User: What is the target, and where does the binder sit?

Model: It is a DUF306 domain-containing protein from Sphingomonas sp. SCN 67-18, possibly just one domain of it. The binder, a nanobody, sits across several strands and their neighbouring loops. Structures and outcomes here are computed rather than measured, with each effect drawn from a comparison of predicted interfaces.

User: Here is the target: MADPPRAAPPAASATPAGTVWLAEDLGGGGIIDRSHVTLLLGDAGRASGSAGCNRYTIGYALDGDGLKLEPAATTRMACAPALMAQESKYLDLLRQVVRWRIEPTGALVLSADSSDVLRFFPAEKGASPQ

And the starting nanobody: QVQLVESGGGSVQAGGSLRLSCAASGSIFFINDVGWYRQAPGKQRELVAAITSDGITNYADFVKGRFTISRDNAKNTVYLQMNSLKPEDTAVYYCKAYFESEDDRGIIYLYWGQGTQVTVSS

Structure prediction before any mutation:
């Protein structure tokens, strides 16, 4: 393993916390070209990222494969209507999330009671154990 | 091309204090969560304290009120005030931060500093 000292990373049965996640899929639909939807489950009990137009923060808790997310607080920029619709869709899907899993590919999948609703891949930039 | 530089480490006697700084430089649009971690020889790196962009903090249980994390967003700097130091606090202390670059707004990057040694003698 090269080189940066490991963050107190979890064992191989990874947690979703600490990794920067880049959304691939919102409810089976894609992401608008040149926009980024991101998720970080941070060290101080807050999740954050970009919803494509606005930044957001959400209180979170992990419990086994469970993930509880509180209502989001967002910045208030105005963007093109399509980006605003994407943002609303993303935040609506986040509110439905109750479970997480990481697939063998490394993808993070977030699920509602009845279905998978969001899929992310780890962002490859910045310091990472590989 | 963001860099994190820790400073303020050194040697103190038990009961003493140190103030660590973590200064961020480079093409920074937004500094997200920042944290301090420590690693003693032969041990895993462990969280000491973290602070969000809006000031929410989290402390490891072993801190027990002795350390305070704070941030100065105007200077892109995070501090760890360490009081009532014990020999068990001897470790290399690392800054970890999540940023958005001016170049890629919306993308969050994770960076680690190179560490600063803290040595507490009894």
């Amino acid at each position: 393993m090269a080189d940066p000292p490991r963050a107190a990373p979890p064992a191989a049965s990874a947690t979703p916390a600490g990794t920067v996640w880049l959304a691939e899929d919102l409810g089976g639909g894609g992401i608008i070209d040149r926009s980024h939807v991101t998720l970080l489950l941070g060290d101080a009990g807050r999740a954050s990222g970009s919803a494509g137009c606005n930044r957001y923060t959400i209180g979170y808790a992990l419990d086994g494969d469970g993930l509880k997310l509180e209502p989001a607080a967002t910045t208030r920029m105005a963007c093109a209507p399509a980006l605003m619709a994407q943002e609303s869709k993303y935040l609506d899907l986040l509110r439905q999330v109750v479970r997480w899993r990481i697939e063998p590919t490394g993808a993070l999948v977030l699920s509602a009671d009845s279905s998978d609703v969001l899929r992310f891949f780890p962002a490859e930039k910045g310091a990472s154990p590989q | 091309q963001v860099q994190l530089v820790e400073s303020g480490g050194g040697s103190v006697q038990a009961g003493g204090s140190l103030r660590l700084s973590c200064a961020a430089s480079g093409s920074i649009f937004f500094i997200n969560d920042v944290g301090w971690y420590r690693q003693a020889p032969g041990k895993q790196r462990e969280l000491v304290a973290a602070i969000t962009s809006d000031g929410i903090t989290n402390y490891a249980d072993f801190v027990k009120g002795r350390f305070t994390i704070s941030r100065d967003n105007a200077k892109n700097t995070v501090y760890l005030q360490m009081n009532s130091l014990k020999p068990e606090d001897t470790a290399v202390y690392y800054c970890k931060a999540y940023f958005e670059s001016e170049d890629d707004r919306g993308i969050i990057y994770l960076y680690w500093g190179q560490g600063t040694q803290v040595t507490v003698s009894s």

How are they numbered?

Model: Sequentially along each chain, without an antibody numbering scheme. Every edit is in the nanobody, and each trial builds on the running best, initially this starting design.

User: What does D54I+Y98W do?

Model: It scores far below the start. Binder Asp54 in CDR2 originally grazes target Arg46, while Tyr98 in CDR3 hydrogen-bonds to the target's Gly18 backbone and rests on Val20 and Leu40. The variant has no reliable placement. Tryptophan may fit poorly without tyrosine's hydroxyl, but either edit could be responsible.

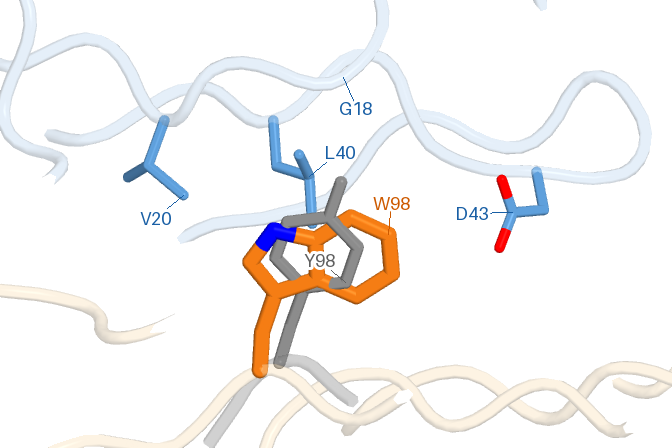
Y98W is shown with Gly18, Val20, Leu40 and Asp43, the old side chain in gray, the new in orange and target residues in blue. Each close-up shows one of several predicted models, with close polar atoms joined by dashes; some don't hold up in repeat predictions, and the text doesn't count them.

User: And F30E+N32H, in CDR1?

Model: The pair is expected to reduce affinity sharply. Binder Phe30 lies against target Arg55, and Asn32 hydrogen-bonds to target Ser48. Glutamate could in principle pair with arginine, but no dependable pose emerges to show what either replacement does.

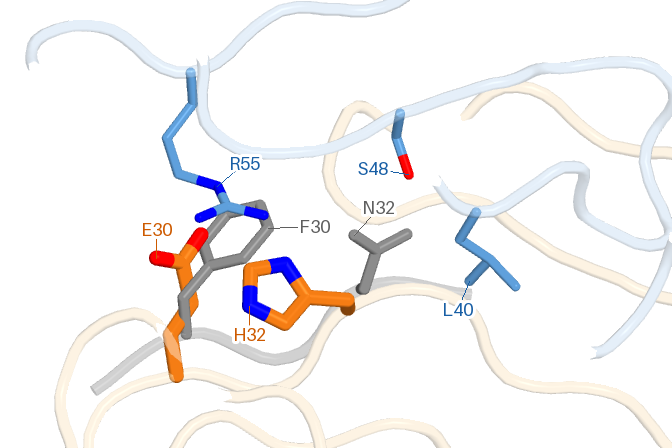
F30E+N32H is shown with target Leu40, Ser48 and Arg55.

User: How does D33E fare?

Model: It is a predicted gain and becomes the running best. Binder Asp33 in CDR1 only skims the target's Gly42, Asp43, Ala44 and Arg46. Glu33, one methylene longer, packs against Gly42 and Asp43 and hydrogen-bonds to the Asp43 backbone. That reach seems to outweigh having two negative charges close together.

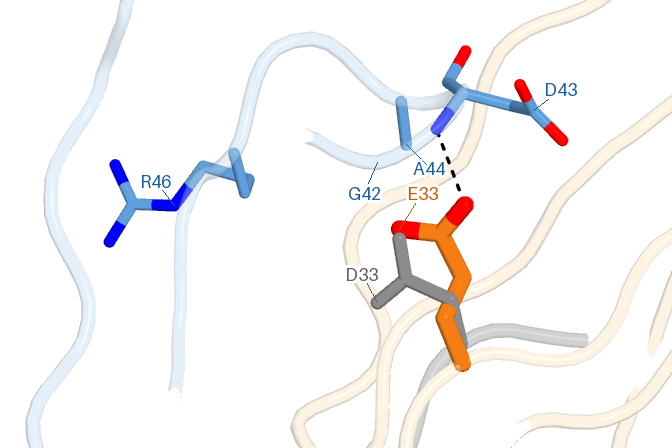
D33E is shown with target Gly42, Asp43, Ala44 and Arg46.

User: What about N58I?

Model: A large predicted loss. Binder Asn58 in CDR2 hydrogen-bonds to the target's Asp43 backbone and touches Ala44. Isoleucine keeps only the Ala44 contact, and binder Ala50 also loses touch with Asp43. The polar amide probably helps hold this target loop in place.

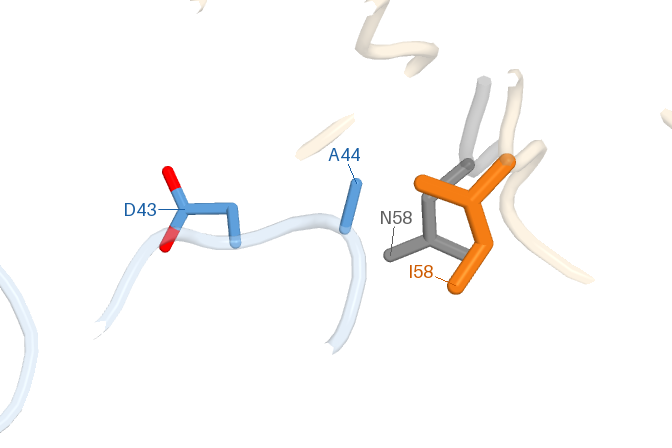
N58I is shown with target Asp43 and Ala44.

User: What happens with I56D+Y98V?

Model: Together they are expected to hurt badly. In CDR2, binder position 56 trades packing on target Arg46 for a salt bridge with it. Val98 still reaches target Leu40 but gives up Val20 and the bond to Gly18. Nearby CDR3 contacts rearrange, and binder Asn32 loses its bond to target Ser48. Shrinking the tyrosine is a plausible cause, though the edits are not separated.

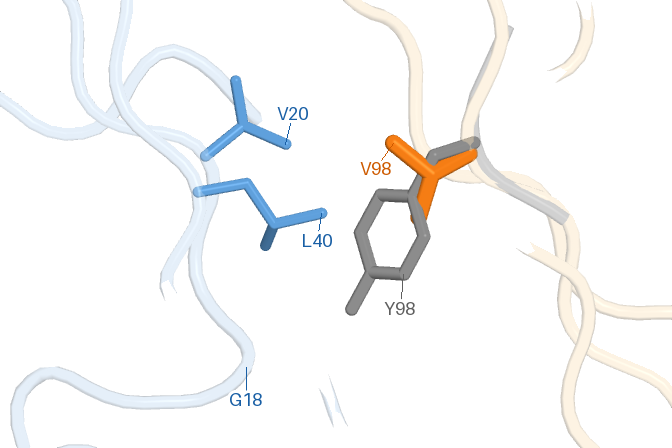
Y98V is shown with target Gly18, Val20 and Leu40.

User: And K96H?

Model: It scores far below the running best. Binder Lys96 in CDR3 forms a salt bridge with target Asp43, and with histidine the complex cannot be placed with confidence. Being shorter and mostly uncharged, histidine likely cannot sustain that pairing.

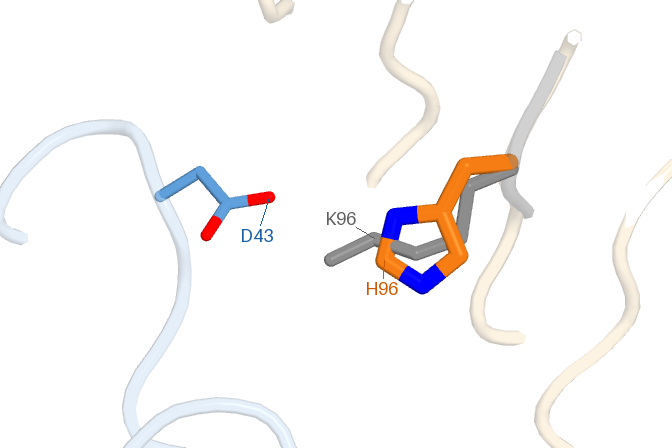
K96H, laid onto the earlier design's pose, is shown with target Asp43.

User: What does L110R change?

Model: The prediction is essentially level, so Leu110 stays. This CDR3 leucine brushes the target's Lys125, Gly126 and Ala127. Arginine hydrogen-bonds to the target's Gly18 backbone, while binder Tyr109 loses contact with target Lys125. The two effects may cancel.

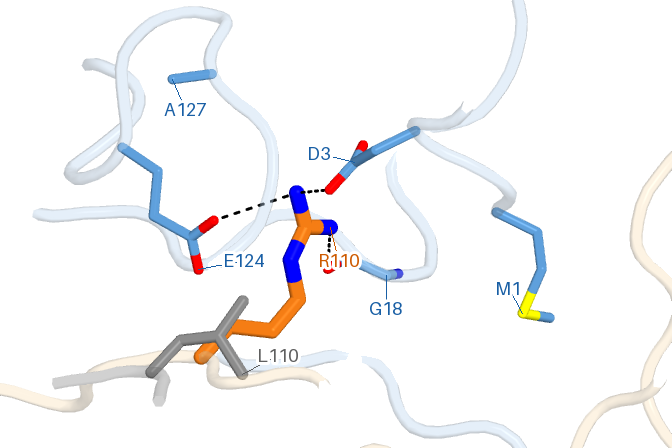
L110R is shown with target residues including Gly18, Glu124 and Ala127.

User: How about A50N?

Model: It is expected to reduce affinity. Binder Ala50 in CDR2 packs against target Asp43, which asparagine hardly contacts. Three other binder residues lose their hold on Asp43: Leu47 its packing, Asn58 its hydrogen bond and Lys96 its salt bridge. The larger side chain seems to disturb the whole cluster.

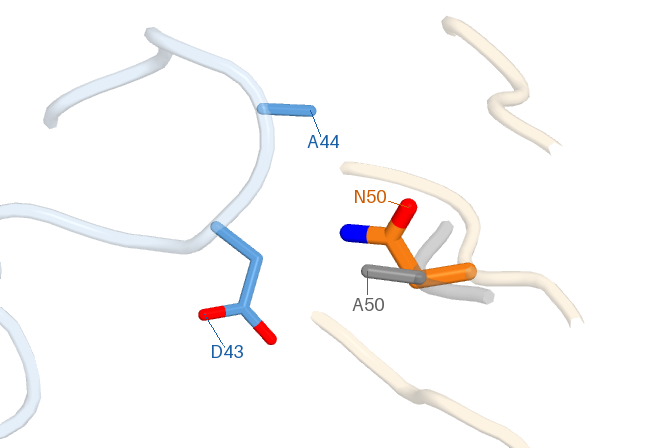
A50N is shown with target Asp43 and Ala44.

User: What is the outcome of G106Y?

Model: A predicted loss. The backbone of binder Gly106 in CDR3 hydrogen-bonds to target Thr38. Tyrosine lacks that bond and leans on target His36, and the pose shifts. Binder Glu33 gains a bond to the target's Ala44 backbone, but Tyr109 and Trp112 come away from the target's C-terminal tail. The ring may be too bulky for the original arrangement.

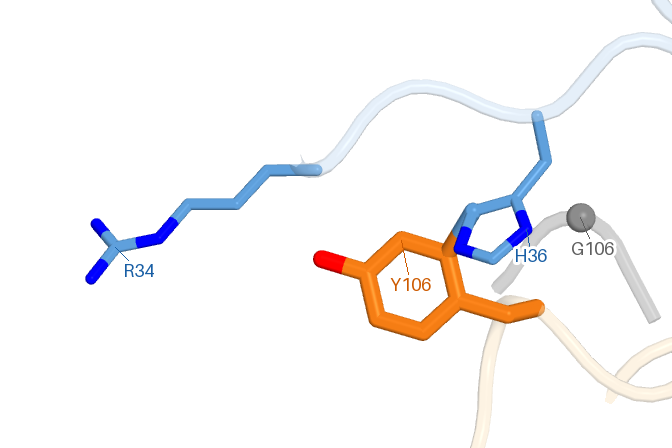
G106Y is shown with target Arg34 and His36, the old binder laid onto the new pose.

User: And E33L+Y98L?

Model: This scores well below the running best, by a large margin. Leucine side chains cannot make the hydrogen bonds that binder Glu33 and Tyr98 form with the target backbone at Asp43 and Gly18. With no trustworthy pose, however, the new contacts and each edit's share remain unknown.

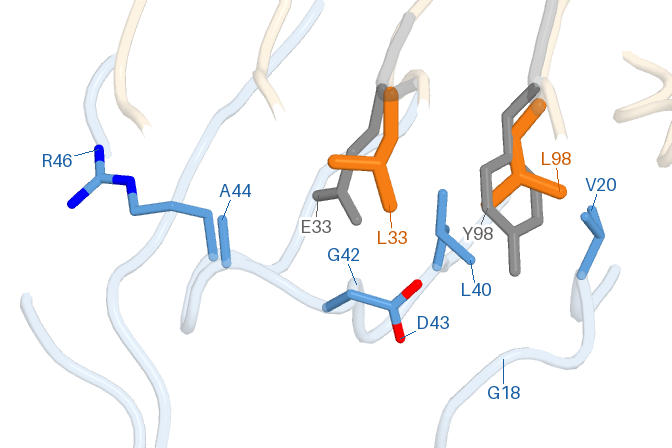
E33L+Y98L, laid onto the earlier design's pose, is shown with target residues including Gly18, Val20, Leu40 and Asp43.

User: What does N58D do?

Model: It is expected to hurt, though less than isoleucine. Binder Asp58 still touches target Ala44, but Asn58's backbone bond and Ala50's packing, both with target Asp43, disappear again. Aspartate nearly matches asparagine in shape, which suggests that the amide's ability to donate a hydrogen bond matters.

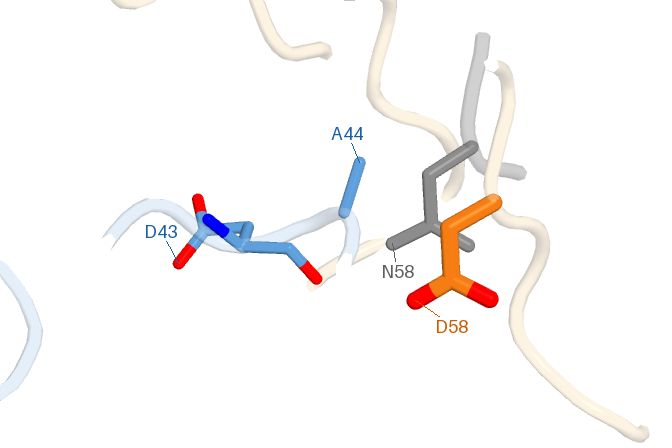
N58D is shown with target Asp43 and Ala44.

User: How does E100M+I107L fare, in CDR3?

Model: The pair is expected to enhance affinity greatly and becomes the running best, with Glu33 retained. Binder Glu100 forms a salt bridge with target Arg55, whereas Met100 lies across Gly49, Ser50 and Arg55. Leu107 packs on target His36 as isoleucine does, and binder Tyr109 and Trp112 lose their tail contacts. Broader packing by the flexible methionine may be worth more than the charge pair, but neither edit is tested alone.

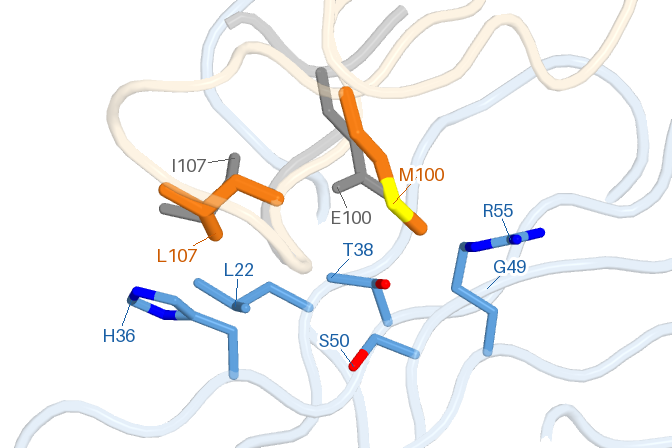
E100M+I107L is shown with target residues including His36, Gly49, Ser50 and Arg55.

User: What about F29W?

Model: It scores about even with the running best and is not kept. Binder Phe29 in CDR1 only just reaches target Arg55, while tryptophan packs against it. The added contact brings no evident benefit, perhaps because Phe30 and Met100 already cover that arginine.

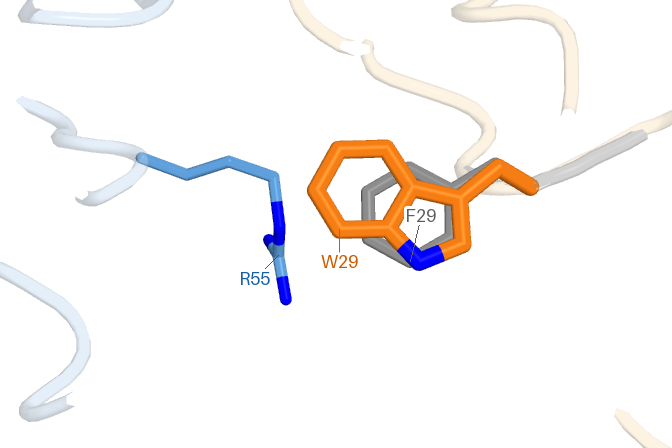
F29W is shown with target Arg55.

User: And A50S+Y111T?

Model: That is a large predicted loss. Binder Ser50 keeps its packing on target Asp43 and adds a hydrogen bond, but Leu47 and Asn58 lose their contacts there. In CDR3, Tyr111 rests on target Ser128 and Pro129, while threonine finds no lasting partner. Binder Trp112 picks up Pro129, and Tyr98 stops packing on target Gly18. Either disturbed patch could explain the drop.

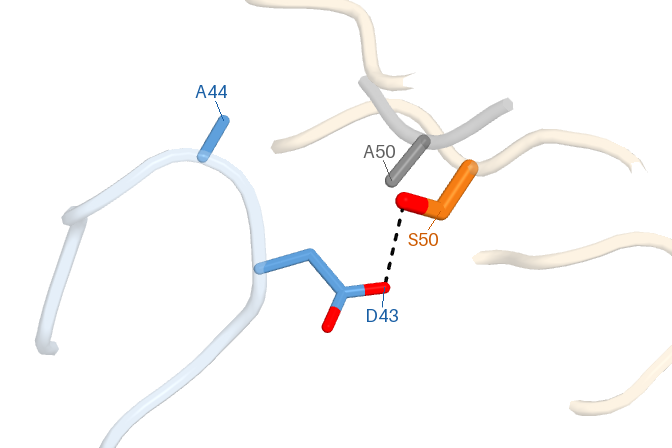
A50S is shown with target Asp43 and Ala44.

User: What does F29Y+G106N give?

Model: No appreciable predicted change, so neither edit is carried forward. Binder Tyr29 packs on and hydrogen-bonds to target Arg55, which phenylalanine only grazes. Asn106 preserves glycine's backbone bond to target Thr38, touches His36 and Ser50, and hydrogen-bonds to Ser50. The contacts do not explain why these additions bring no gain.

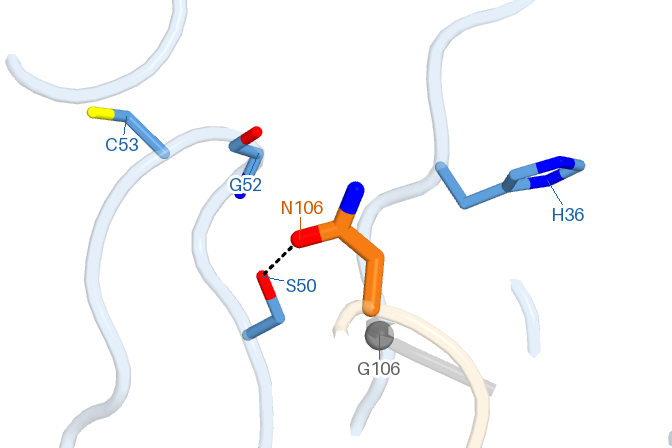
G106N is shown with target His36, Ser50, Gly52 and Cys53.

User: Which design comes out best overall?

Model: The one carrying D33E+E100M+I107L, which scores far above the start and has a confidently predicted interface.

Its sequence is: QVQLVESGGGSVQAGGSLRLSCAASGSIFFINEVGWYRQAPGKQRELVAAITSDGITNYADFVKGRFTISRDNAKNTVYLQMNSLKPEDTAVYYCKAYFMSEDDRGLIYLYWGQGTQVTVSS

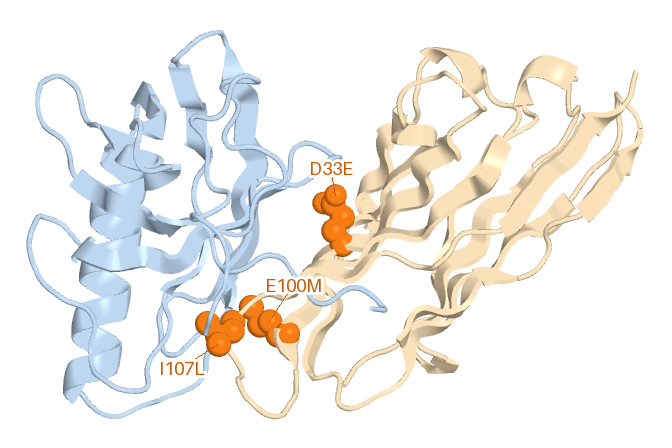
The final complex is shown with the target in pale blue, the binder in pale orange and the side chains that differ from the start as orange spheres.

User: So what does this target want from a binder?

Model: The predictions favor a close, largely polar cradle around target Asp43. On the binder, that means a long positive side chain at Lys96, an amide at Asn58, glutamate's reach at position 33 and a small alanine at 50, supported by framework Tyr37 and Leu47.

Along the target's strands, they favor nonpolar packing from CDR3: Met100 over Gly49, Ser50 and Arg55, together with Leu107 by His36. Position 106 appears to need a residue that preserves the backbone bond to target Thr38, as glycine and asparagine do. Binder Tyr98 seems worth keeping for both its ring and its hydroxyl, as do Phe30, Asn32 and Tyr111 for their contacts, although all four are only changed in paired edits.

The predictions argue against removing the charge at 96 or the amide at 58, crowding position 50, and placing a bulky ring at 106. Extra contacts from positions 29 and 110 bring no expected gain in affinity.